Biochemist: What surface of the target does this minibinder cover?

Structural biologist: It covers the edge of a sheet and a neighbouring helix in an IS256 family transposase from Bacillaceae. All structures and effects on binding here come from a prediction model, with nothing measured in a laboratory.

Biochemist: Here is the target sequence: VEQLCGEKVSKSMVSELTKKLDPVVKEWANRPLDRQYYNYIYVDAMYIKVREYHRVVSKAVYIALGVNSQDRREILGFRVANRESKETWIEFFESLKSRGLQPPKLVISDAHEGLKAAITKSFLN

And the starting binder, 88 residues long: QHFHLSDNVVIVLDRSSLNVYIYVPLEDKDGLRETVGGSSLIVMTVDYDERVVEFRFSVSATRLFADLFRRRGERAPAEVLEEIARLV

Computed backbone of the complex, before any changes:
């Protein structure tokens, strides 16, 4: 464990080894999610600063972690969004559903109104 | 034969506010309202534009509502609330 810096540890380190592992990471990131049911999922957003040429912009990183009936936890996916909004949350949830995620009956989060609306749009029948 | 009242429900545990939200389609709201029995511990909000109904209660009441759902035969939502009670 070399990078113990907390939140700032994720700056440039994200890209260094992952580029050499892109095929493996890509296969993992596109894996089917329909091979088991996840009783509940945790969803969260964190913010990173990205340098785009002459400016620094803030982007949201969405992450979902699923828990199955055997209490096993796994990361389902993540998605970078230009801003946190109901619409970008829906895009994230729909990307998980397109991989076969069955709508969970329980979502755990630090929810705000936009997120709760996205949850109902994506997971309420 | 199975009965699944909760097939059209999603539940959100909001860790920041310590509230539990139960969402049902507007056409199914009366079934859930009848199940909770008009308790003053749960707040119902109707969104007619999105056709969704929100039931909200504090996480501190989770066990009470889990027991209520279990007694009313609403096994699936009871199990979800029981899981929430273990997590908080």

Each step alters the incumbent, the best design so far. What happens with methionine in place of the binder's loop residue Val9?

Structural biologist: The variant is expected to be a stronger binder and becomes the incumbent. Either side chain only grazes the target's Lys105 and Leu124, so the contacts don't explain the gain.

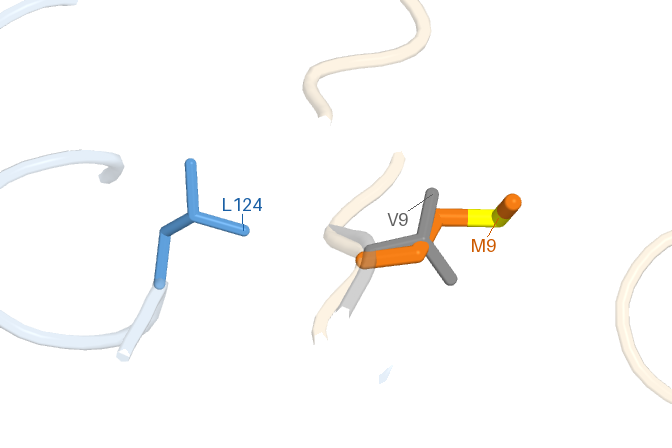
Methionine in place of Val9 near the target's Leu124, with the old side chain gray, the new one orange and target residues blue. Only one of the repeated predictions is pictured each time, with dashes for its possible hydrogen bonds; the text counts only contacts that most of the models share.

Biochemist: And tyrosine in place of Ser16, in the loop after the first strand?

Structural biologist: That is expected to hurt badly. Both residues rest against the target's Asp110. A bulky ring may suit this polar loop poorly, though no lost contact confirms it.

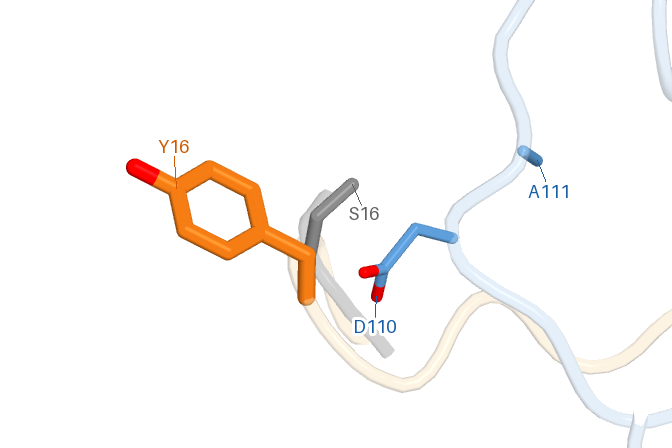
Tyrosine in place of Ser16, with the target's Asp110 and Ala111.

Biochemist: What about histidine in place of loop residue Phe3, with isoleucine in place of Val10 in the first strand?

Structural biologist: Together they are expected to help, and both join Met9 in the incumbent. Position 3 has no lasting hold on the target either way. Ile10 keeps valine's contacts with the target's Ile119 and Leu124 and also reaches Phe123, plausibly filling that hydrophobic patch better. Hydrogen bonds to the target's Lys105 and Lys116 disappear elsewhere. This step alone cannot credit either swap.

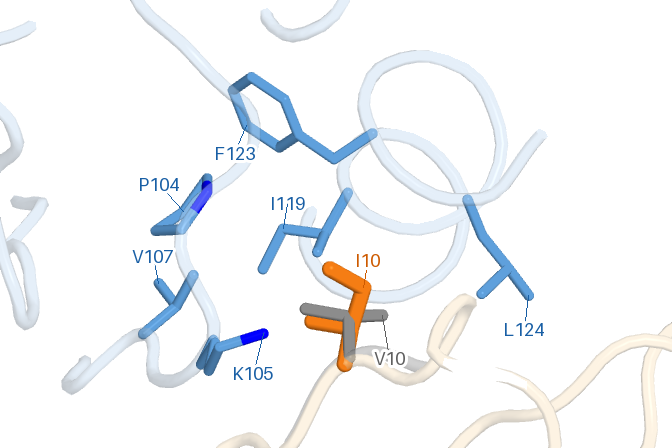
Isoleucine in place of Val10, with the target's Ile119, Phe123 and Leu124.

Biochemist: Suppose we put lysine in place of Arg15, just past that strand.

Structural biologist: Expect a much weaker binder. Yet lysine retains arginine's contact with the target's Ile108, backbone hydrogen bond to Ser109 and salt bridge to Asp110. The binder's Asp14 now sits near the like-charged Asp110, but the contacts offer no clear explanation.

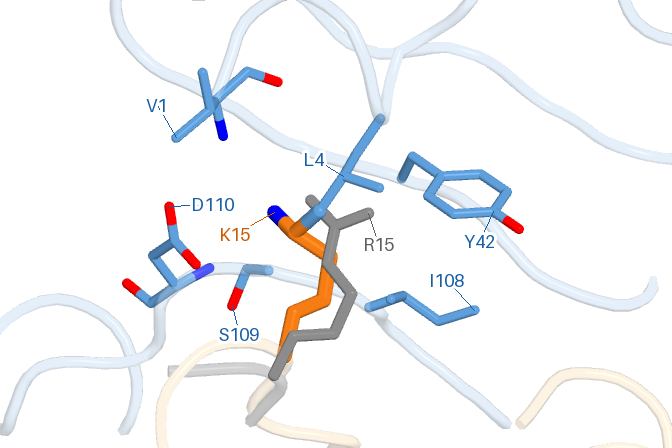
Lysine in place of Arg15, with the target's Ile108, Ser109 and Asp110.

Biochemist: How about histidine in place of Tyr21 in the second strand, plus glutamine in place of Glu83 in the third helix?

Structural biologist: The pair is expected to hurt severely. His21 still lies against the target's Lys116 and adds a hydrogen bond to it. Gln83 loses glutamate's hydrogen bond to the target's Tyr40 and merely brushes that area. The binder's Glu50 also trades the target's Lys121 for Lys86. Either swap could be responsible.

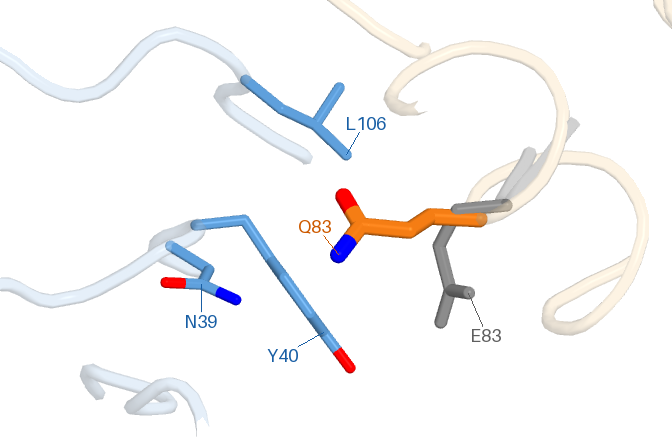
Glutamine in place of Glu83, with the target's Asn39, Tyr40 and Leu106.

Biochemist: And lysine in place of Arg15, together with isoleucine in place of Val52 in the fourth strand?

Structural biologist: Predicted binding is about unchanged, so the incumbent stays. Ile52 touches the target's Thr120 and Leu124, as valine does. Lys15 loses the salt bridge to the target's Asp110, while the binder's Ser16 gains a backbone hydrogen bond there, which may compensate.

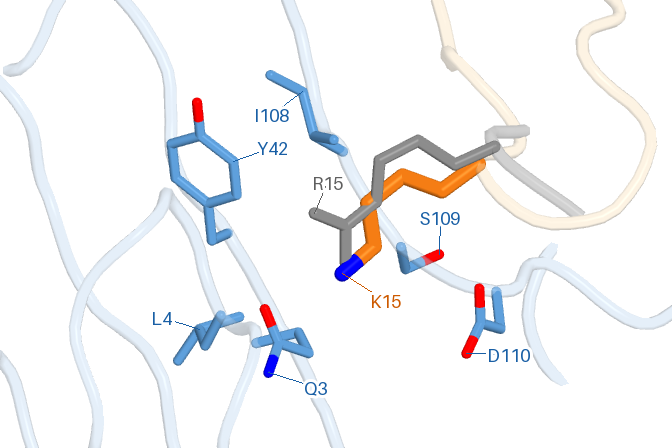
Lysine in place of Arg15, with the target's Tyr42, Ile108, Ser109 and Asp110.

Biochemist: What if lysine in place of Arg15 comes with isoleucine in place of Glu83?

Structural biologist: That is expected neither to help nor to hurt, and neither swap is kept. Ile83 leans on the target's Tyr40 without glutamate's hydrogen bond. The Asp110 salt bridge again gives way to a backbone bond from the binder's Ser16. Asp14 approaches the target's Asp110 in every Lys15 variant, so that repulsion alone cannot explain why lysine by itself fares so poorly.

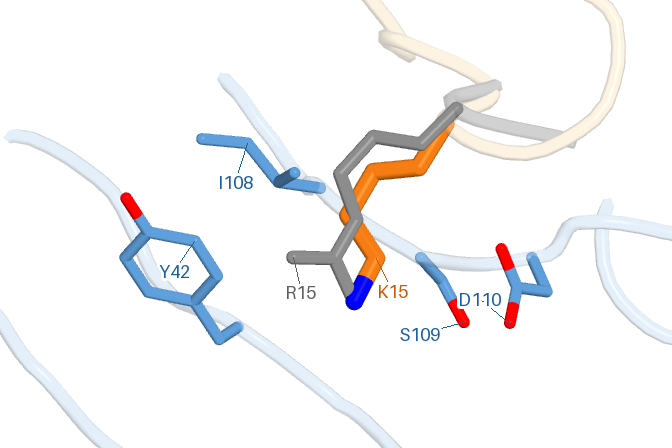
Lysine in place of Arg15, with the target's Ile108, Ser109 and Asp110.

Biochemist: Take arginine in place of Leu13 in the first strand, and lysine in place of Val80 in the third helix.

Structural biologist: This is expected to be a far weaker binder, and the model cannot place it reliably. Leu13 normally pairs its backbone with the target's Val107 and Ser109 and rests on Ile108, while Val80 covers the target's Leu106. Both swaps put charge against hydrophobic surface, a likely cause.

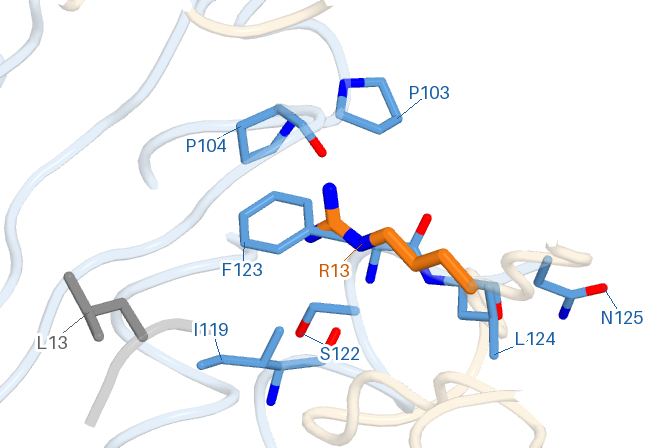
Arginine in place of Leu13, laid onto the earlier design's pose, with the target's Ile119, Phe123 and Leu124.

Biochemist: What does threonine in place of Val80 do?

Structural biologist: It makes no real difference to predicted binding, and valine stays. Threonine has nearly the same branched shape and still meets the target's Leu106, so a small polar group seems tolerable.

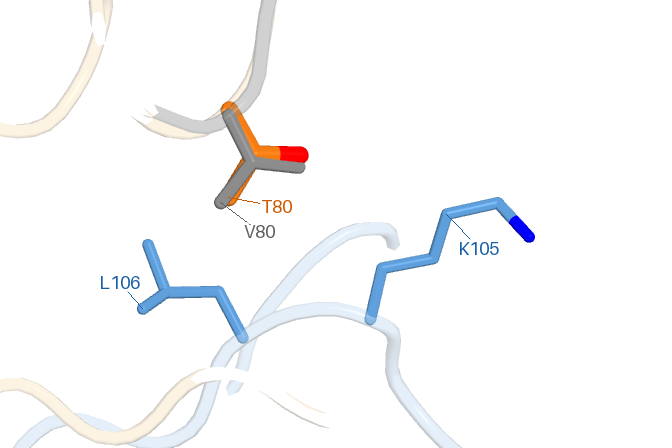
Threonine in place of Val80, with the target's Lys105 and Leu106.

Biochemist: And aspartate in place of loop residue Asn8, with lysine in place of Leu13?

Structural biologist: A large loss in binding is expected, with no dependable placement. In the incumbent, Asn8 touches the target's Leu124 and Asn125 and hydrogen-bonds to the Asn125 backbone. Positive charge replacing Leu13 beside the target's Ile108 is again suspect, though it never appears alone.

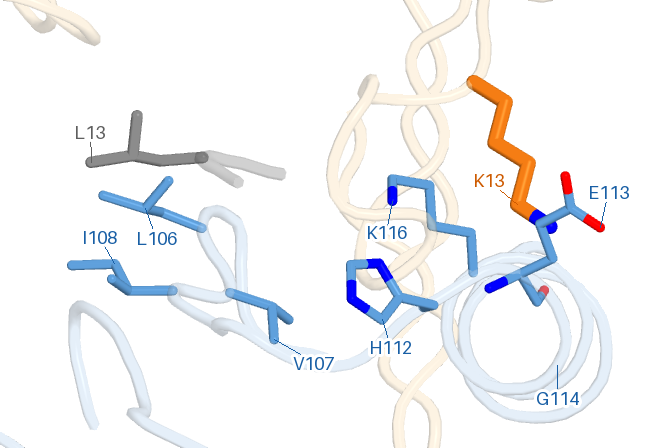
Lysine in place of Leu13, laid onto the earlier design's pose, with the target's Leu106, Val107 and Ile108.

Biochemist: How does leucine in place of Ile11 in the first strand fare, alongside tryptophan in place of Pro25 in the second?

Structural biologist: They are expected to hurt greatly, leaving the binding arrangement uncertain. Ile11 pairs its backbone with the target's Lys105 and Val107 and touches Leu106, while Pro25 sits against the target's Leu124. Leucine lacks the branching near the backbone that favors strands, and tryptophan may be too large. Their effects cannot be separated.

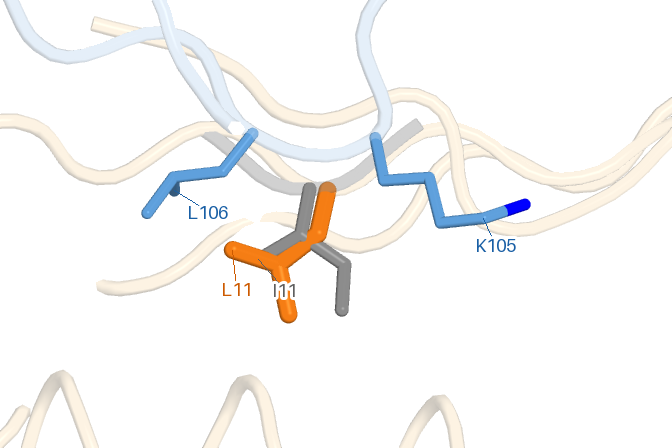
Leucine in place of Ile11, laid onto the earlier design's pose, with the target's Lys105 and Leu106.

Biochemist: What about tyrosine in place of Ile10?

Structural biologist: That swap alone is expected to make a much weaker binder, with no trustworthy docking. Isoleucine nestles among the target's Ile119, Phe123 and Leu124, where there is probably too little room for a ring with a polar tip.

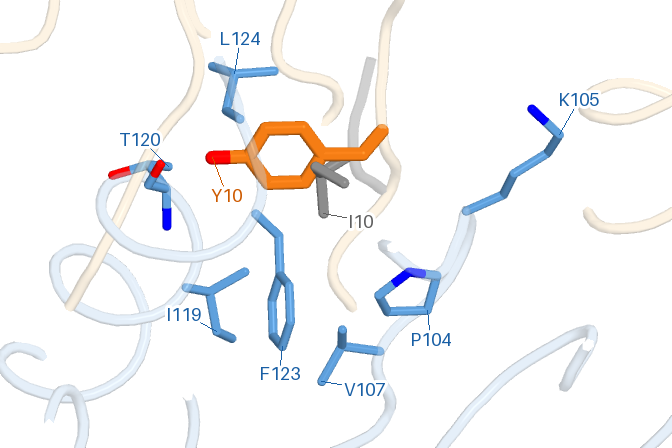
Tyrosine in place of Ile10, laid onto the earlier design's pose, with the target's Ile119, Phe123 and Leu124.

Biochemist: And valine in place of Ile11?

Structural biologist: Binding is expected to stay level, so isoleucine remains. Valine preserves the backbone pairing with the target's Lys105 and Val107 and the contact with Leu106. Their shared branching may matter more than the extra carbon.

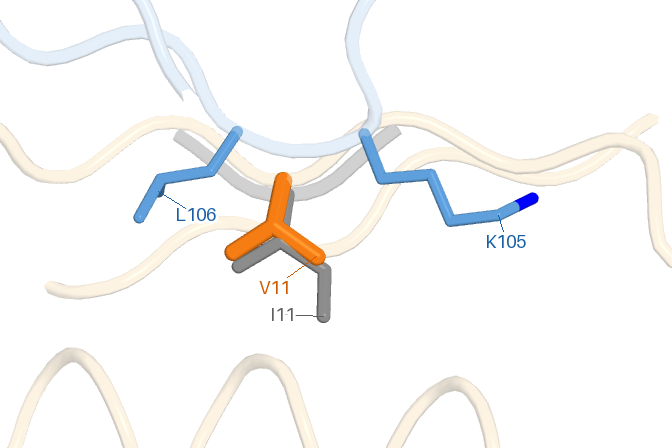
Valine in place of Ile11, with the target's Lys105 and Leu106.

Biochemist: Consider proline in place of Ile10, with phenylalanine in place of Ile11.

Structural biologist: Expect a far weaker binder, whose position the model cannot settle. Proline lacks a backbone amide hydrogen and may distort the pairing strand, while phenylalanine may crowd the target's Leu106. Either could undo the isoleucines' fit.

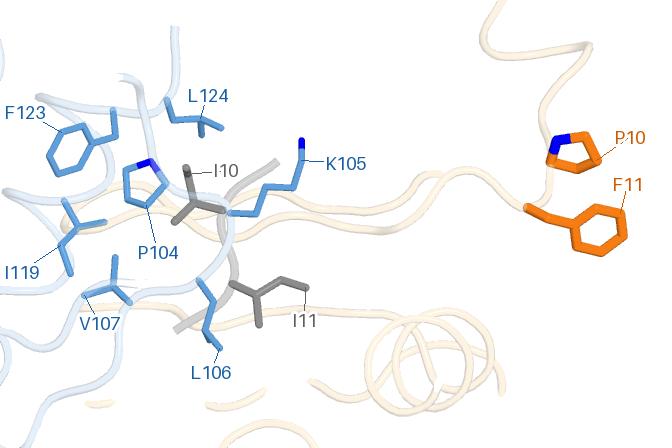
Proline in place of Ile10 and phenylalanine in place of Ile11, laid onto the earlier design's pose, with the target's Leu106, Ile119 and Phe123.

Biochemist: What happens with valine in place of both Met9 and Ile10?

Structural biologist: No appreciable change in binding is expected, and the incumbent stands. Position 9 still skims the target's Lys105 and Leu124, and Val10 keeps Ile119 and Leu124 but gives up Phe123. This variant differs from the start only by His3, suggesting that histidine contributes in a way the contacts don't reveal.

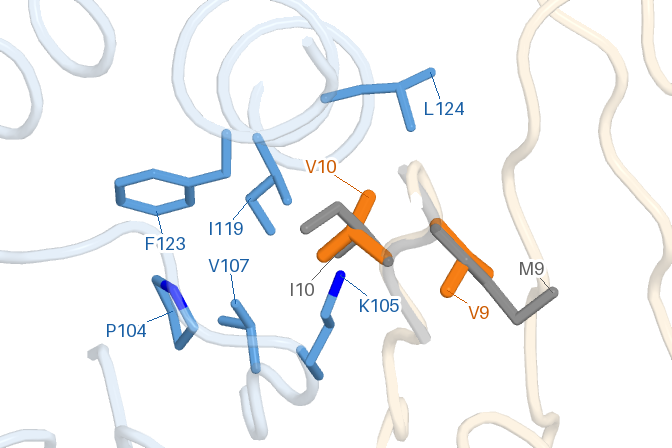
Valine in place of Ile10 and Met9, with the target's Ile119, Phe123 and Leu124.

Biochemist: And valine in place of Met9, with arginine in place of Glu83?

Structural biologist: The expected effect is neutral, so neither carries forward. Val9 remains peripheral. Arg83 keeps glutamate's contact and hydrogen bond with the target's Tyr40 and adds a salt bridge to Asp71. Position 83 apparently accepts either charge.

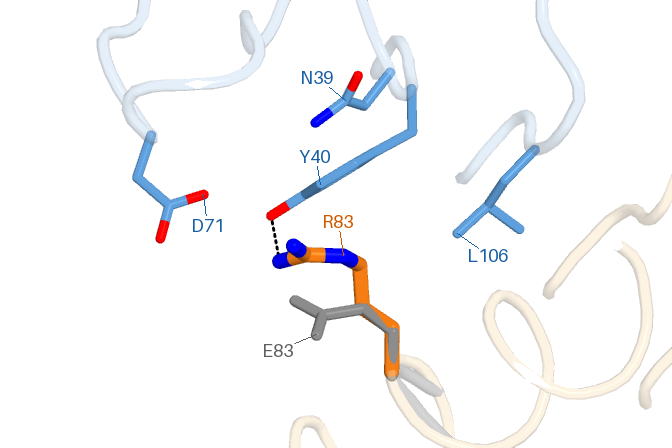
Arginine in place of Glu83, with the target's Tyr40 and Asp71.

Biochemist: How about phenylalanine in place of Ile11, plus isoleucine in place of Glu83?

Structural biologist: This combination is expected to hurt a great deal. The binder shifts, Phe11 loses the strand pairing, Ile83 leaves the target's Tyr40, and the binder's Asn8 lets go of the target's Leu124 and Asn125. Since Ile83 is tolerated alongside Lys15, phenylalanine is the likelier cause.

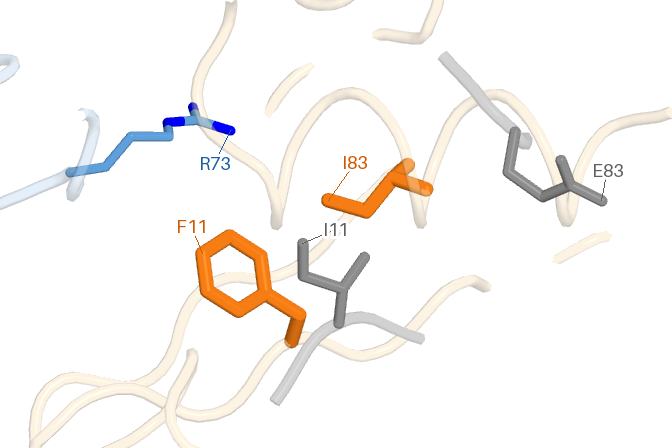
Phenylalanine in place of Ile11 and isoleucine in place of Glu83, with the old binder laid onto the new pose and the target's Arg73.

Biochemist: And proline in place of Ser16, with aspartate in place of Glu50, both in loops?

Structural biologist: That is expected to be a weaker binder. Pro16 still touches the target's Asp110, but Asp50 loses glutamate's salt bridge to the target's Lys121, presumably because it is shorter. Proline's rigidity could also contribute.

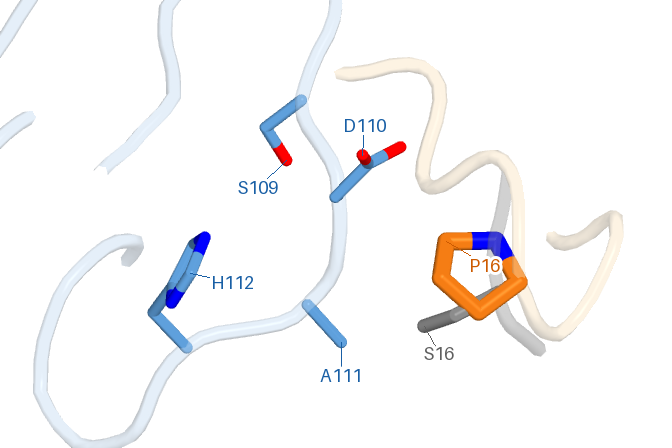
Proline in place of Ser16, with the target's Ser109, Asp110 and Ala111.

Biochemist: Which design comes out best overall?

Structural biologist: The one carrying His3, Met9 and Ile10. It is expected to be a much stronger binder than the start, and its interface is confidently modelled.

Its sequence is: QHHHLSDNMIIVLDRSSLNVYIYVPLEDKDGLRETVGGSSLIVMTVDYDERVVEFRFSVSATRLFADLFRRRGERAPAEVLEEIARLV

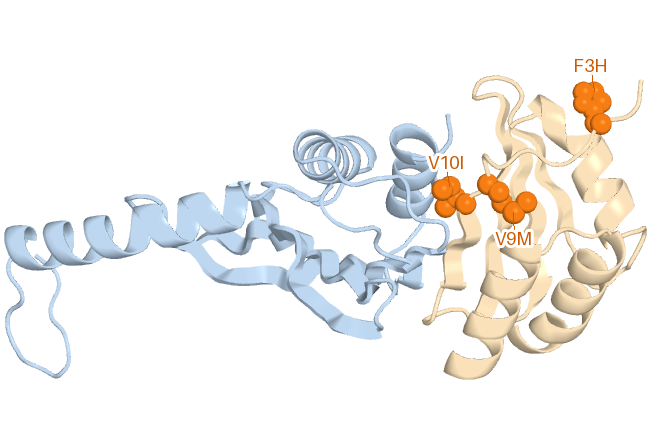
The final complex, with the target pale blue, the binder pale orange and side chains that differ from the start as orange spheres.

Biochemist: So what does this target want from a binder?

Structural biologist: The predictions favor a strand whose residues 11, 13 and 15 pair through their backbones with the target's Lys105, Val107 and Ser109. They favor isoleucine or valine at binder position 10, facing the target's Ile119 and Leu124, and at 11, facing Leu106, with leucine at 13 against Ile108.

Around that core, the favored binder keeps Asn8 by the target's Asn125, Arg15 and a small Ser16 by Asp110, Tyr21 by Lys116, and Glu50 reaching Lys121. Position 80 takes valine or threonine, and 83 appears permissive.

The predictions argue against rings at 10, 11 or 16, proline in the pairing strand, and positive charge against the target's hydrophobic Leu106 and Ile108, though several of these warnings rest on paired swaps.